The binder covered a mostly looped surface of a DUF4325 domain-containing protein from Eubacteriales, where methionine, isoleucine and tyrosine side chains lay among charged ones. It was a 125-residue nanobody, numbered sequentially along its chain. All structures and outcomes were computed, and none was measured.

Target: MHDVKVYLEFDKMITSLAGNRLGREVYKKQIADKMTDKGVLAILPEYIEDIASSFYEGIFAELKEKYGTERAHELLSIYTNNEYINNKMNDIRETYGV

Starting binder: QVQLVESGGGSVQAGGSLRLSCVASGDTFSVKVYGWFRQAPGKEREGVAALHLRLGKAYYADSVKGRFTVSLDNAKNTVYLQMNSLKPEDTALYYCAALLKNSNPSDDYLDSLYWGQGTQVTVSA

A model of the two together, with the target as the first chain:
């Protein structure tokens, strides 16, 4: 489905992803230039243990502004083996109807 | 609350080695990650190495990978940074840092860290 994988990088001290500004910055600096009409699979480093809704909102924000909510979530997927994070992302999507 | 005191900095020729030490005291049971940062003159502070205690894994900046090793001596509450094959580009003020389990995330995560006062490393050509 997605033709491009992006291995996201953060400062190695970070274990929790929070903040709309950080989310927007990550998209702009690490994802935007690699985005295609088939989309990007963004892979979280294993040292990330938590994700807040504000970060999730931020990383999708530019895509949602350009393409709308449904298309944005088709174009960008976030991969992690961490089931706690997967459950939080599912809860966030349900809150926003995606 | 954690206090961090670095030592072991100094001057060395390119290709040489140094070992930095960081003694932690206070609420060390709450530490989640120990890390090393560095700041060269006129540059932003950058992360060099991090030791994630729960995972038992260390992570490194690409520029030091294979040359630097971070480790912890639990009995002494001392974090080490072994620096091998040093280059002039490694010249910087090196800081020890700690992230505690109860730290709240923020937009500027550096404000969430506890910091040492730094130790100077100078690598001459």
């Amino acid at each position: 489905m997605h033709d491009v994988k992006v291995y996201l990088e953060f400062d190695k001290m970070i274990t929790s992803l929070a903040g709309n500004r950080l989310g927007r910055e990550v998209y702009k600096k690490q994802i935007a230039d690699k985005m295609t009409d088939k989309g990007v699979l963004a892979i979280l480093p294993e040292y990330i243990e938590d994700i807040a809704s504000s970060f999730y909102e931020g990383i999708f924000a530019e895509l949602k502004e350009k393409y709308g909510t449904e298309r944005a979530h088709e174009l960008l997927s976030i991969y992690t083996n961490n089931e706690y994070i997967n459950n939080k992302m599912n809860d966030i999507r349900e809150t926003y109807g995606v | 609350q954690v206090q961090l005191v670095e030592s072991g900095g100094g001057s060395v020729q390119a290709g040489g080695s140094l070992r930095l030490s960081c003694v932690a005291s206070g609420d060390t049971f709450s530490v989640k990650v120990y890390g090393w940062f560095r700041q060269a003159p006129g540059k932003e502070r950058e992360g060099v190495a991090a030791l994630h205690l729960r995972l038992g894994k260390a992570y490194y900046a690409d520029s030091v990978k294979g040359r630097f090793t971070v480790s912890l001596d639990n009995a002494k509450n001392t974090v080490y940074l072994q620096m091998n094959s040093l280059k002039p580009e490694d010249t910087a003020l090196y800081y020890c840092a700690a992230l505690l389990k109860n730290s709240n995330p923020s937009d500027d995560y550096l404000d969430s860290l506890y910091w040492g006062q730094g130790t100077q490393v100078t690598v001459s050509a």

Mutations always refer to the binder, and each candidate was built on and compared with the best design so far.

The first candidate carried Arg54Pro in CDR2 with Asp108Ile and Tyr109Leu in CDR3. Arg54 had formed a salt bridge with target Glu49, Asp108 had grazed target Arg21, and Tyr109 had hydrogen-bonded to target Asp11 and rested on Ile14. Predicted affinity worsened greatly. No reliable pose emerged, perhaps partly because proline could not replace arginine's charge pairing.

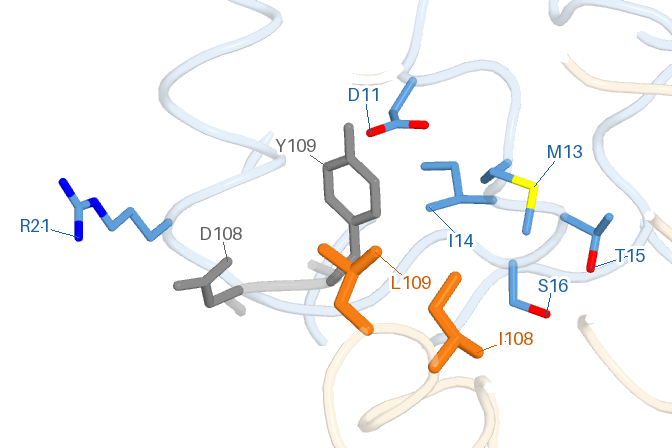
Tyr109Leu and Asp108Ile near target Asp11, Ile14 and Arg21, with old side chains gray, new ones orange and target residues blue. These views use one predicted model apiece and draw its polar contacts as dashes; the text follows the consensus of the predictions, so the two can differ.

Asp107Glu and Tyr109Pro changed CDR3, where Asp107 had skimmed target Ala18, Gly19 and Arg21, and Tyr109 had held Asp11 and Ile14. The pair was predicted to be favorable and was carried forward. Glu107 lay against target Gly19 and formed a salt bridge with Arg21, probably through its longer reach. Pro109 kept only the Ile14 contact and may have stiffened the loop.

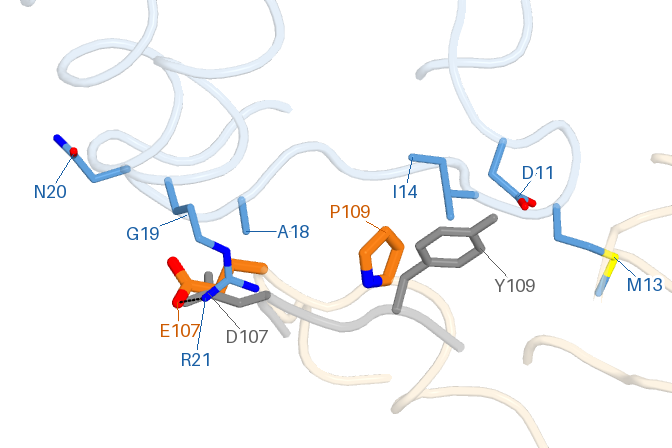
Asp107Glu and Tyr109Pro near target Ile14, Gly19 and Arg21.

Ala98Tyr, Pro105Tyr and Leu110Ile replaced CDR3 residues that had, respectively, brushed target Met13, brushed Ala18 and leaned on Asp11. Adding them was expected to weaken binding. Tyr105 gained hydrogen bonds to target Asp50 and Lys88, but Ile110 made no lasting contact and Glu107 lost target Arg21. The losses apparently outweighed the gains.

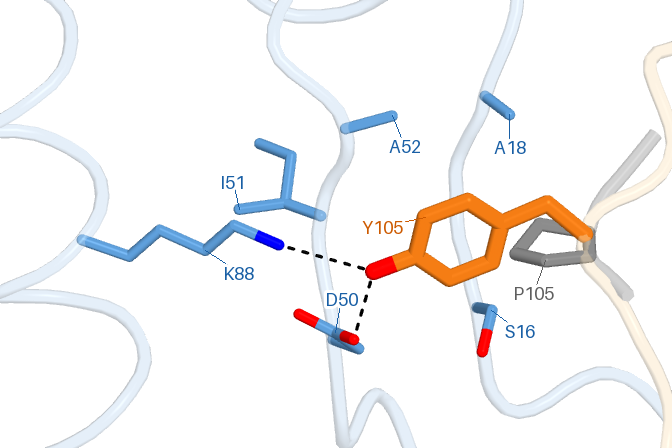
Pro105Tyr near target Ala18, Asp50 and Lys88.

Val33Leu in CDR1 came with Pro105Lys and Pro109Leu. Val33 had sat against target Met13, Pro105 at the edge of Ala18, and Pro109 against Ile14. Modelled binding was likely far worse than that of the best design so far. The complex could not be placed confidently; removing two prolines may have loosened CDR3.

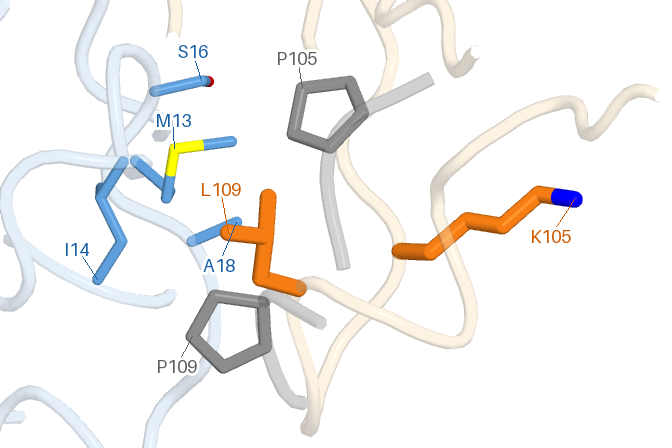
Pro109Leu and Pro105Lys near target Ile14, Ser16 and Ala18.

Val33Thr and Leu110Ala altered side chains that had touched target Met13 and Asp11, respectively. Computed affinity fell sharply, and no dependable pose remained. Threonine put a hydroxyl where a methyl had been, and alanine shortened the side chain, so both plausibly cost nonpolar contact.

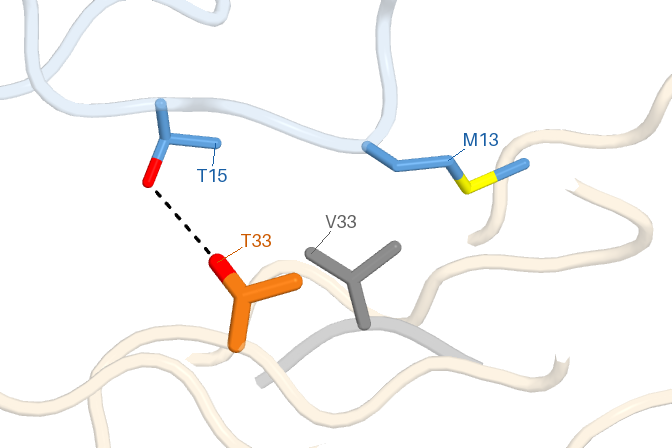
Val33Thr near target Met13 and Thr15.

Pro105Ser, Asp108Tyr and Pro109Thr followed. Pro105 had grazed target Ala18, Asp108 had by then formed a salt bridge with Arg21, and Pro109 had touched Ile14. The prediction was unfavorable. None of the new residues held the target steadily, and Glu107 also let go of target Arg21, suggesting that this stretch of CDR3 had disengaged.

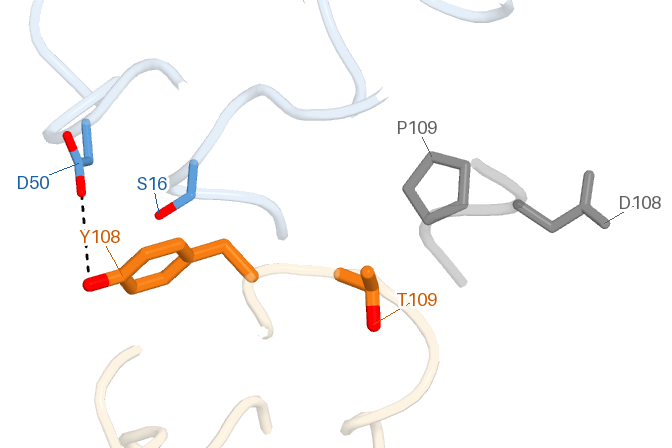
Asp108Tyr and Pro109Thr near target Ser16 and Asp50, with the old binder overlaid on the new pose.

Leu99Tyr and Glu107Trp replaced one CDR3 residue resting on target Met13 and another paired with Arg21. Binding was expected to be weaker. Tyr99 spread across target Met13, Ile14 and Thr15, but Trp107 only brushed Ala18, and binder Lys32 lost its hydrogen bond to target Thr15. Aromatic bulk seemed a poor substitute for those polar interactions.

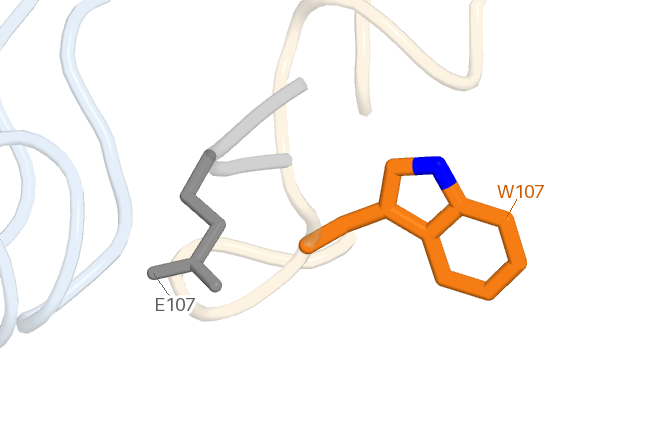
Glu107Trp, with the old binder overlaid on the new pose and no target residue near enough to draw.

Glu107Ile, Asp108Leu and Pro109Ile changed both acidic partners of target Arg21 and the proline against Ile14. The candidate likely bound less well in the model. Ile109 kept target Ile14, but neither of the other replacements engaged Arg21, and binder Ala50 and Leu113 slipped off target Met13. Uncharged side chains probably offered the arginine little.

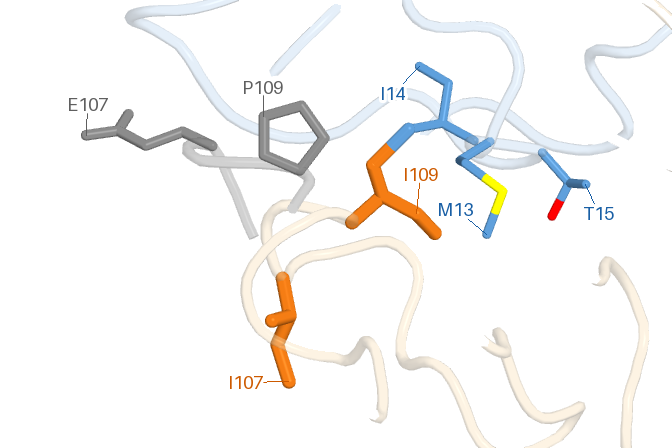
Glu107Ile and Pro109Ile near target Met13, Ile14 and Thr15, with the old binder overlaid on the new pose.

Ala50Gln in CDR2 was combined with Asn104Arg and Ser106Thr in CDR3. Ala50 had touched target Lys12 and Met13, Asn104 had lacked a stable contact, and Ser106 had skimmed Ala18. Predicted affinity improved greatly, and all three were carried forward. Gln50 stayed against target Met13 and hydrogen-bonded to the Phe10 backbone, beyond alanine's reach. Binder Phe37 picked up target Lys12 and binder Ala97 picked up Met13, although His52 lost its hydrogen bond to the target Lys12 backbone. Arg104 and Thr106 made no lasting contact, leaving Gln50 a plausible but unisolated cause.

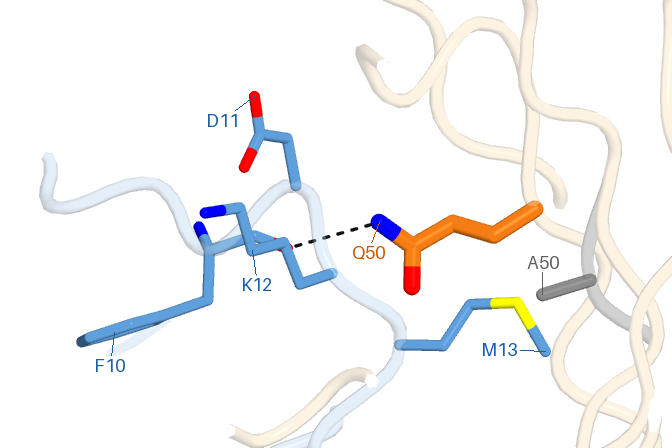
Ala50Gln near target Phe10, Lys12 and Met13.

Tyr34Met in CDR1 and Leu99Phe both lay by target Met13, which Tyr34 had grazed and Leu99 had pressed against. The prediction was strongly unfavorable, with no trustworthy pose. The packing around that methionine may have been sensitive to shape.

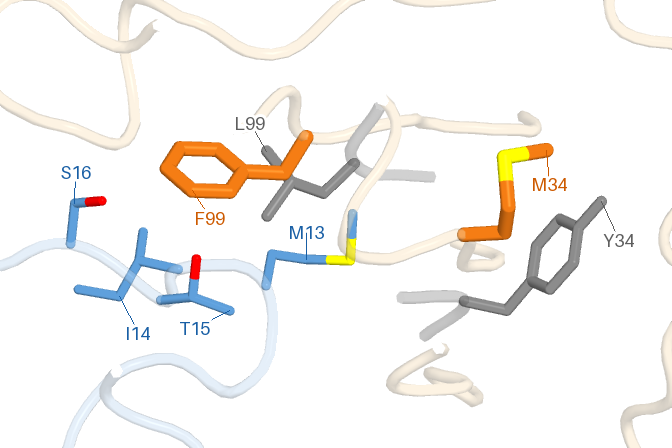
Leu99Phe and Tyr34Met near target Met13 and Ile14.

Gln50Arg and His52Ser changed CDR2, where Gln50 had held the target Phe10 backbone and Met13, and His52 had rested on Tyr47. They were expected to make binding much weaker. The pose shifted, with Arg50 hydrogen-bonding to the target backbone at Lys12, Ile14 and Tyr47, and Ser52 to Glu49. Binder Lys32 lost target Thr15 and its Glu49 salt bridge, so the new bonds seemed to come at the expense of the existing fit.

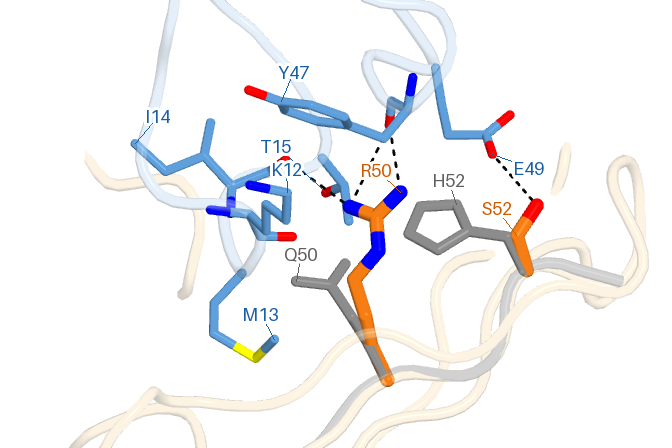
Gln50Arg and His52Ser near target Lys12, Ile14, Tyr47 and Glu49, with the old binder overlaid on the new pose.

Tyr34Asp, Lys57Phe and Leu110Ala were tried together. Tyr34 had bordered target Met13, Lys57 in CDR2 had formed a salt bridge with Glu46, and Leu110 had come to rest on Lys12. Modelled binding was likely far poorer, and the pose was uncertain. A lost charge pair or a new acid near the methionine could have contributed.

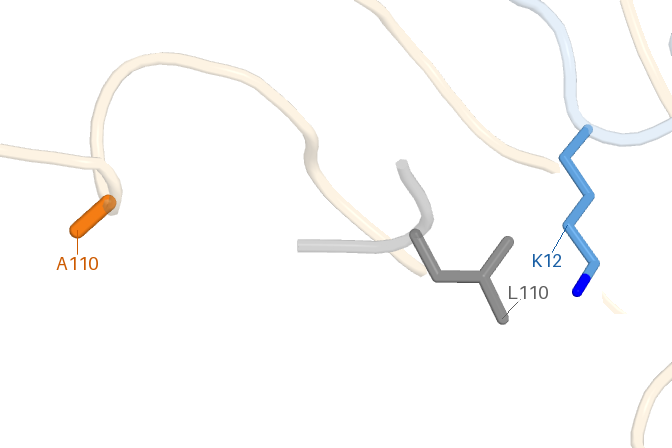
Leu110Ala near target Lys12, with the variant overlaid on the earlier pose.

Val33Phe, Tyr59Phe in CDR2 and Leu110Ser altered contacts with target Met13, Tyr47 and Lys12, respectively. Computed affinity dropped steeply, and the model settled on no convincing complex. Phenylalanine may have crowded the methionine, while serine was probably too short to replace leucine.

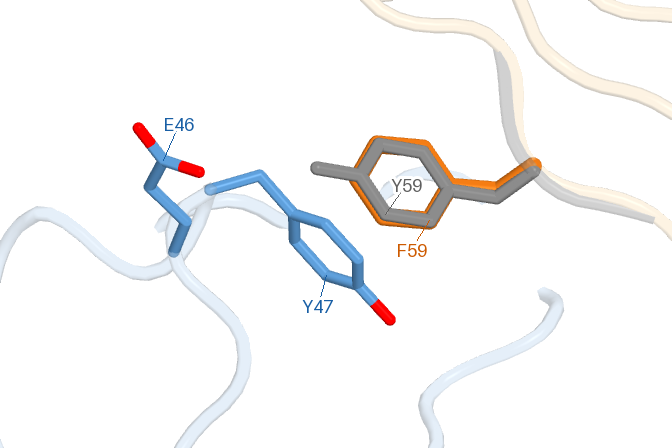
Tyr59Phe near target Glu46 and Tyr47, with the variant overlaid on the earlier pose.

Tyr59Ile, Pro105Phe and Leu113Asp replaced residues lying against target Tyr47, Ala18 and Met13, in that order. The set was predicted to be highly unfavorable and gave no reliable pose. Placing a carboxylate beside the nonpolar methionine was one likely cost.

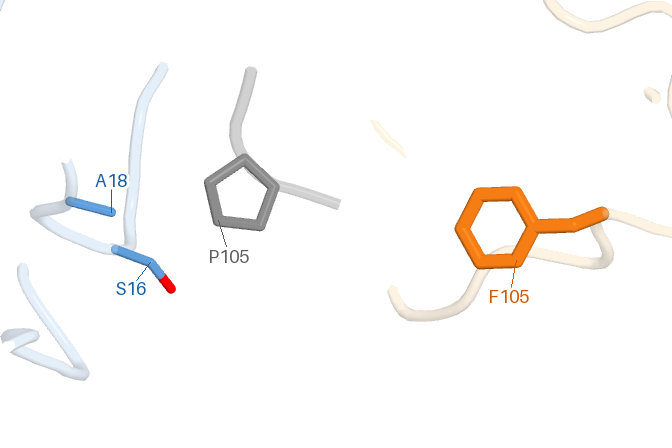
Pro105Phe near target Ser16 and Ala18, with the variant overlaid on the earlier pose.

His52Tyr, Tyr59Phe and Leu99Ile changed two neighbors of target Tyr47 and one of Met13. Adding them was expected to weaken binding greatly. All three kept those partners, and Tyr52 also hydrogen-bonded to the target Ile14 backbone. Gln50, however, lost its bond to target Phe10, which may have mattered more.

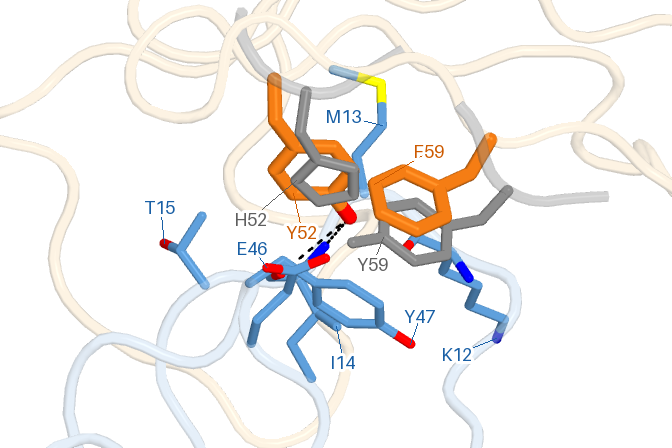
His52Tyr and Tyr59Phe near target Ile14, Thr15 and Tyr47.

His52Trp, Ala97Tyr in CDR3 and Glu107Asp involved residues touching target Tyr47, Met13 and Arg21, respectively. Predicted binding was likely far below that of the best design so far. With no credible pose, crowding by the two larger rings remained only a guess.

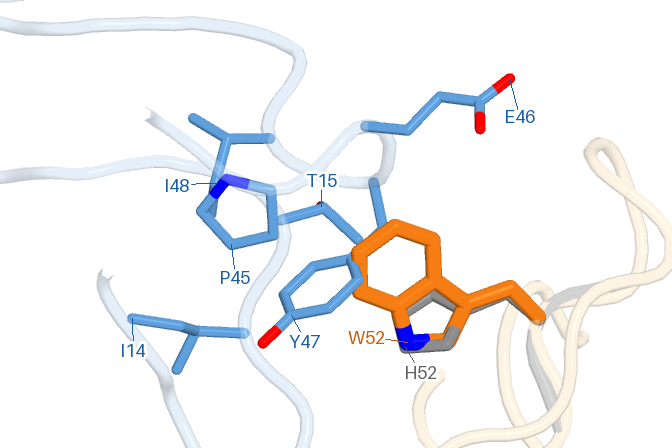
His52Trp near target Ile14, Glu46 and Tyr47, with the variant overlaid on the earlier pose.

Lys57Arg and Pro109Leu changed the salt-bridge partner of target Glu46 and the residue against Ile14. Modelled affinity worsened greatly. Arg57 kept the bridge and Leu109 spread over target Asp11, Met13 and Ile14, yet Gln50 lost target Phe10 and Phe37 lost target Lys12. Leucine may have disturbed the seating of that target loop.

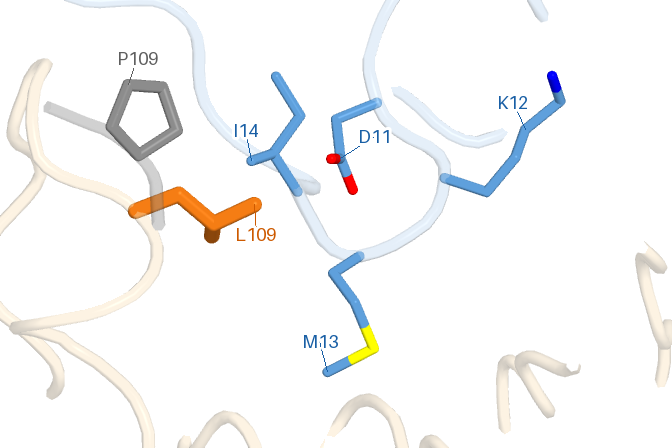
Pro109Leu near target Asp11, Met13 and Ile14.

Tyr59Phe and Ala97Gly trimmed residues resting on target Tyr47 and Met13, respectively. The prediction was strongly unfavorable. Phe59 kept its partner, Gly97 only grazed the methionine, Gln50 lost its bond to target Phe10, and Pro105 left target Ala18. These changes did not fully explain so large a drop.

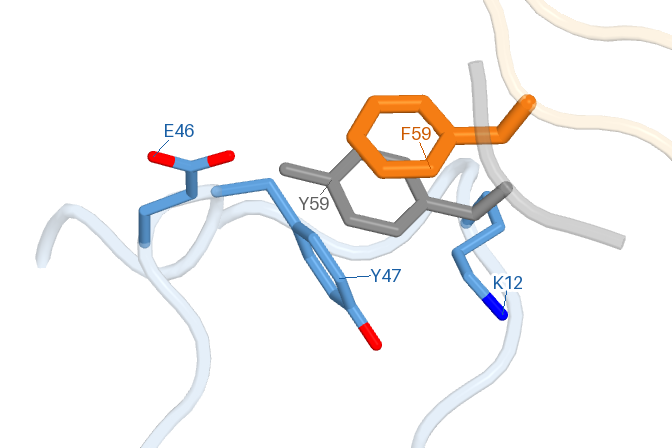
Tyr59Phe near target Lys12, Glu46 and Tyr47.

The best design overall carried Ala50Gln, Asn104Arg, Ser106Thr, Asp107Glu and Tyr109Pro. It was predicted to bind far better than the start, with a confidently modelled interface.

Final binder: QVQLVESGGGSVQAGGSLRLSCVASGDTFSVKVYGWFRQAPGKEREGVAQLHLRLGKAYYADSVKGRFTVSLDNAKNTVYLQMNSLKPEDTALYYCAALLKNSRPTEDPLDSLYWGQGTQVTVSA

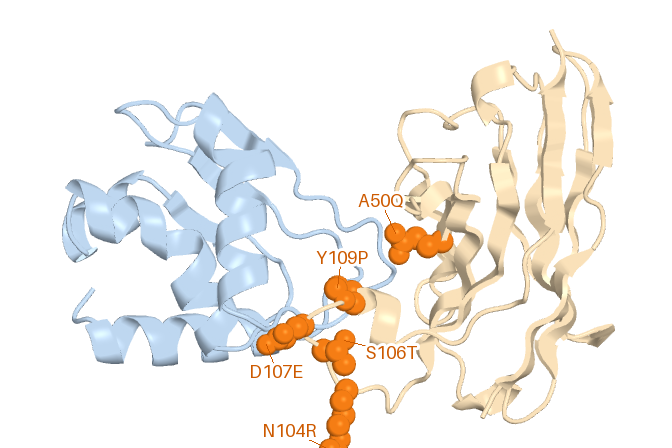
The final complex, with the target pale blue, the binder pale orange and side chains that differ from the start as orange spheres.

The predictions favored a close-fitting, largely nonpolar surround for target Met13, supplied by binder Val33, Phe37, Ala97, Leu99 and Leu113, with Gln50 alongside donating a hydrogen bond to the target Phe10 backbone. Binder His52, Leu55 and Tyr59 covered target Tyr47. Positive side chains suited the acidic edge, where binder Lys32 and Arg54 paired with target Glu49 and binder Lys57 with Glu46; Lys32 also hydrogen-bonded to target Thr15. In CDR3, the preferred design placed Pro105 on target Ala18, Pro109 on Ile14, Leu110 on Lys12 and Glu107 against Arg21, though that last contact was no longer a clear salt bridge.

The predictions disfavored candidates that put bulk, charge or a smaller side chain into the cluster around target Met13, replaced binder Pro109, Leu110 or Tyr59, or lost the hydrogen bond to target Phe10. Because mutations always came in groups, these preferences were inferences, and extra contacts alone did not signal better predicted binding.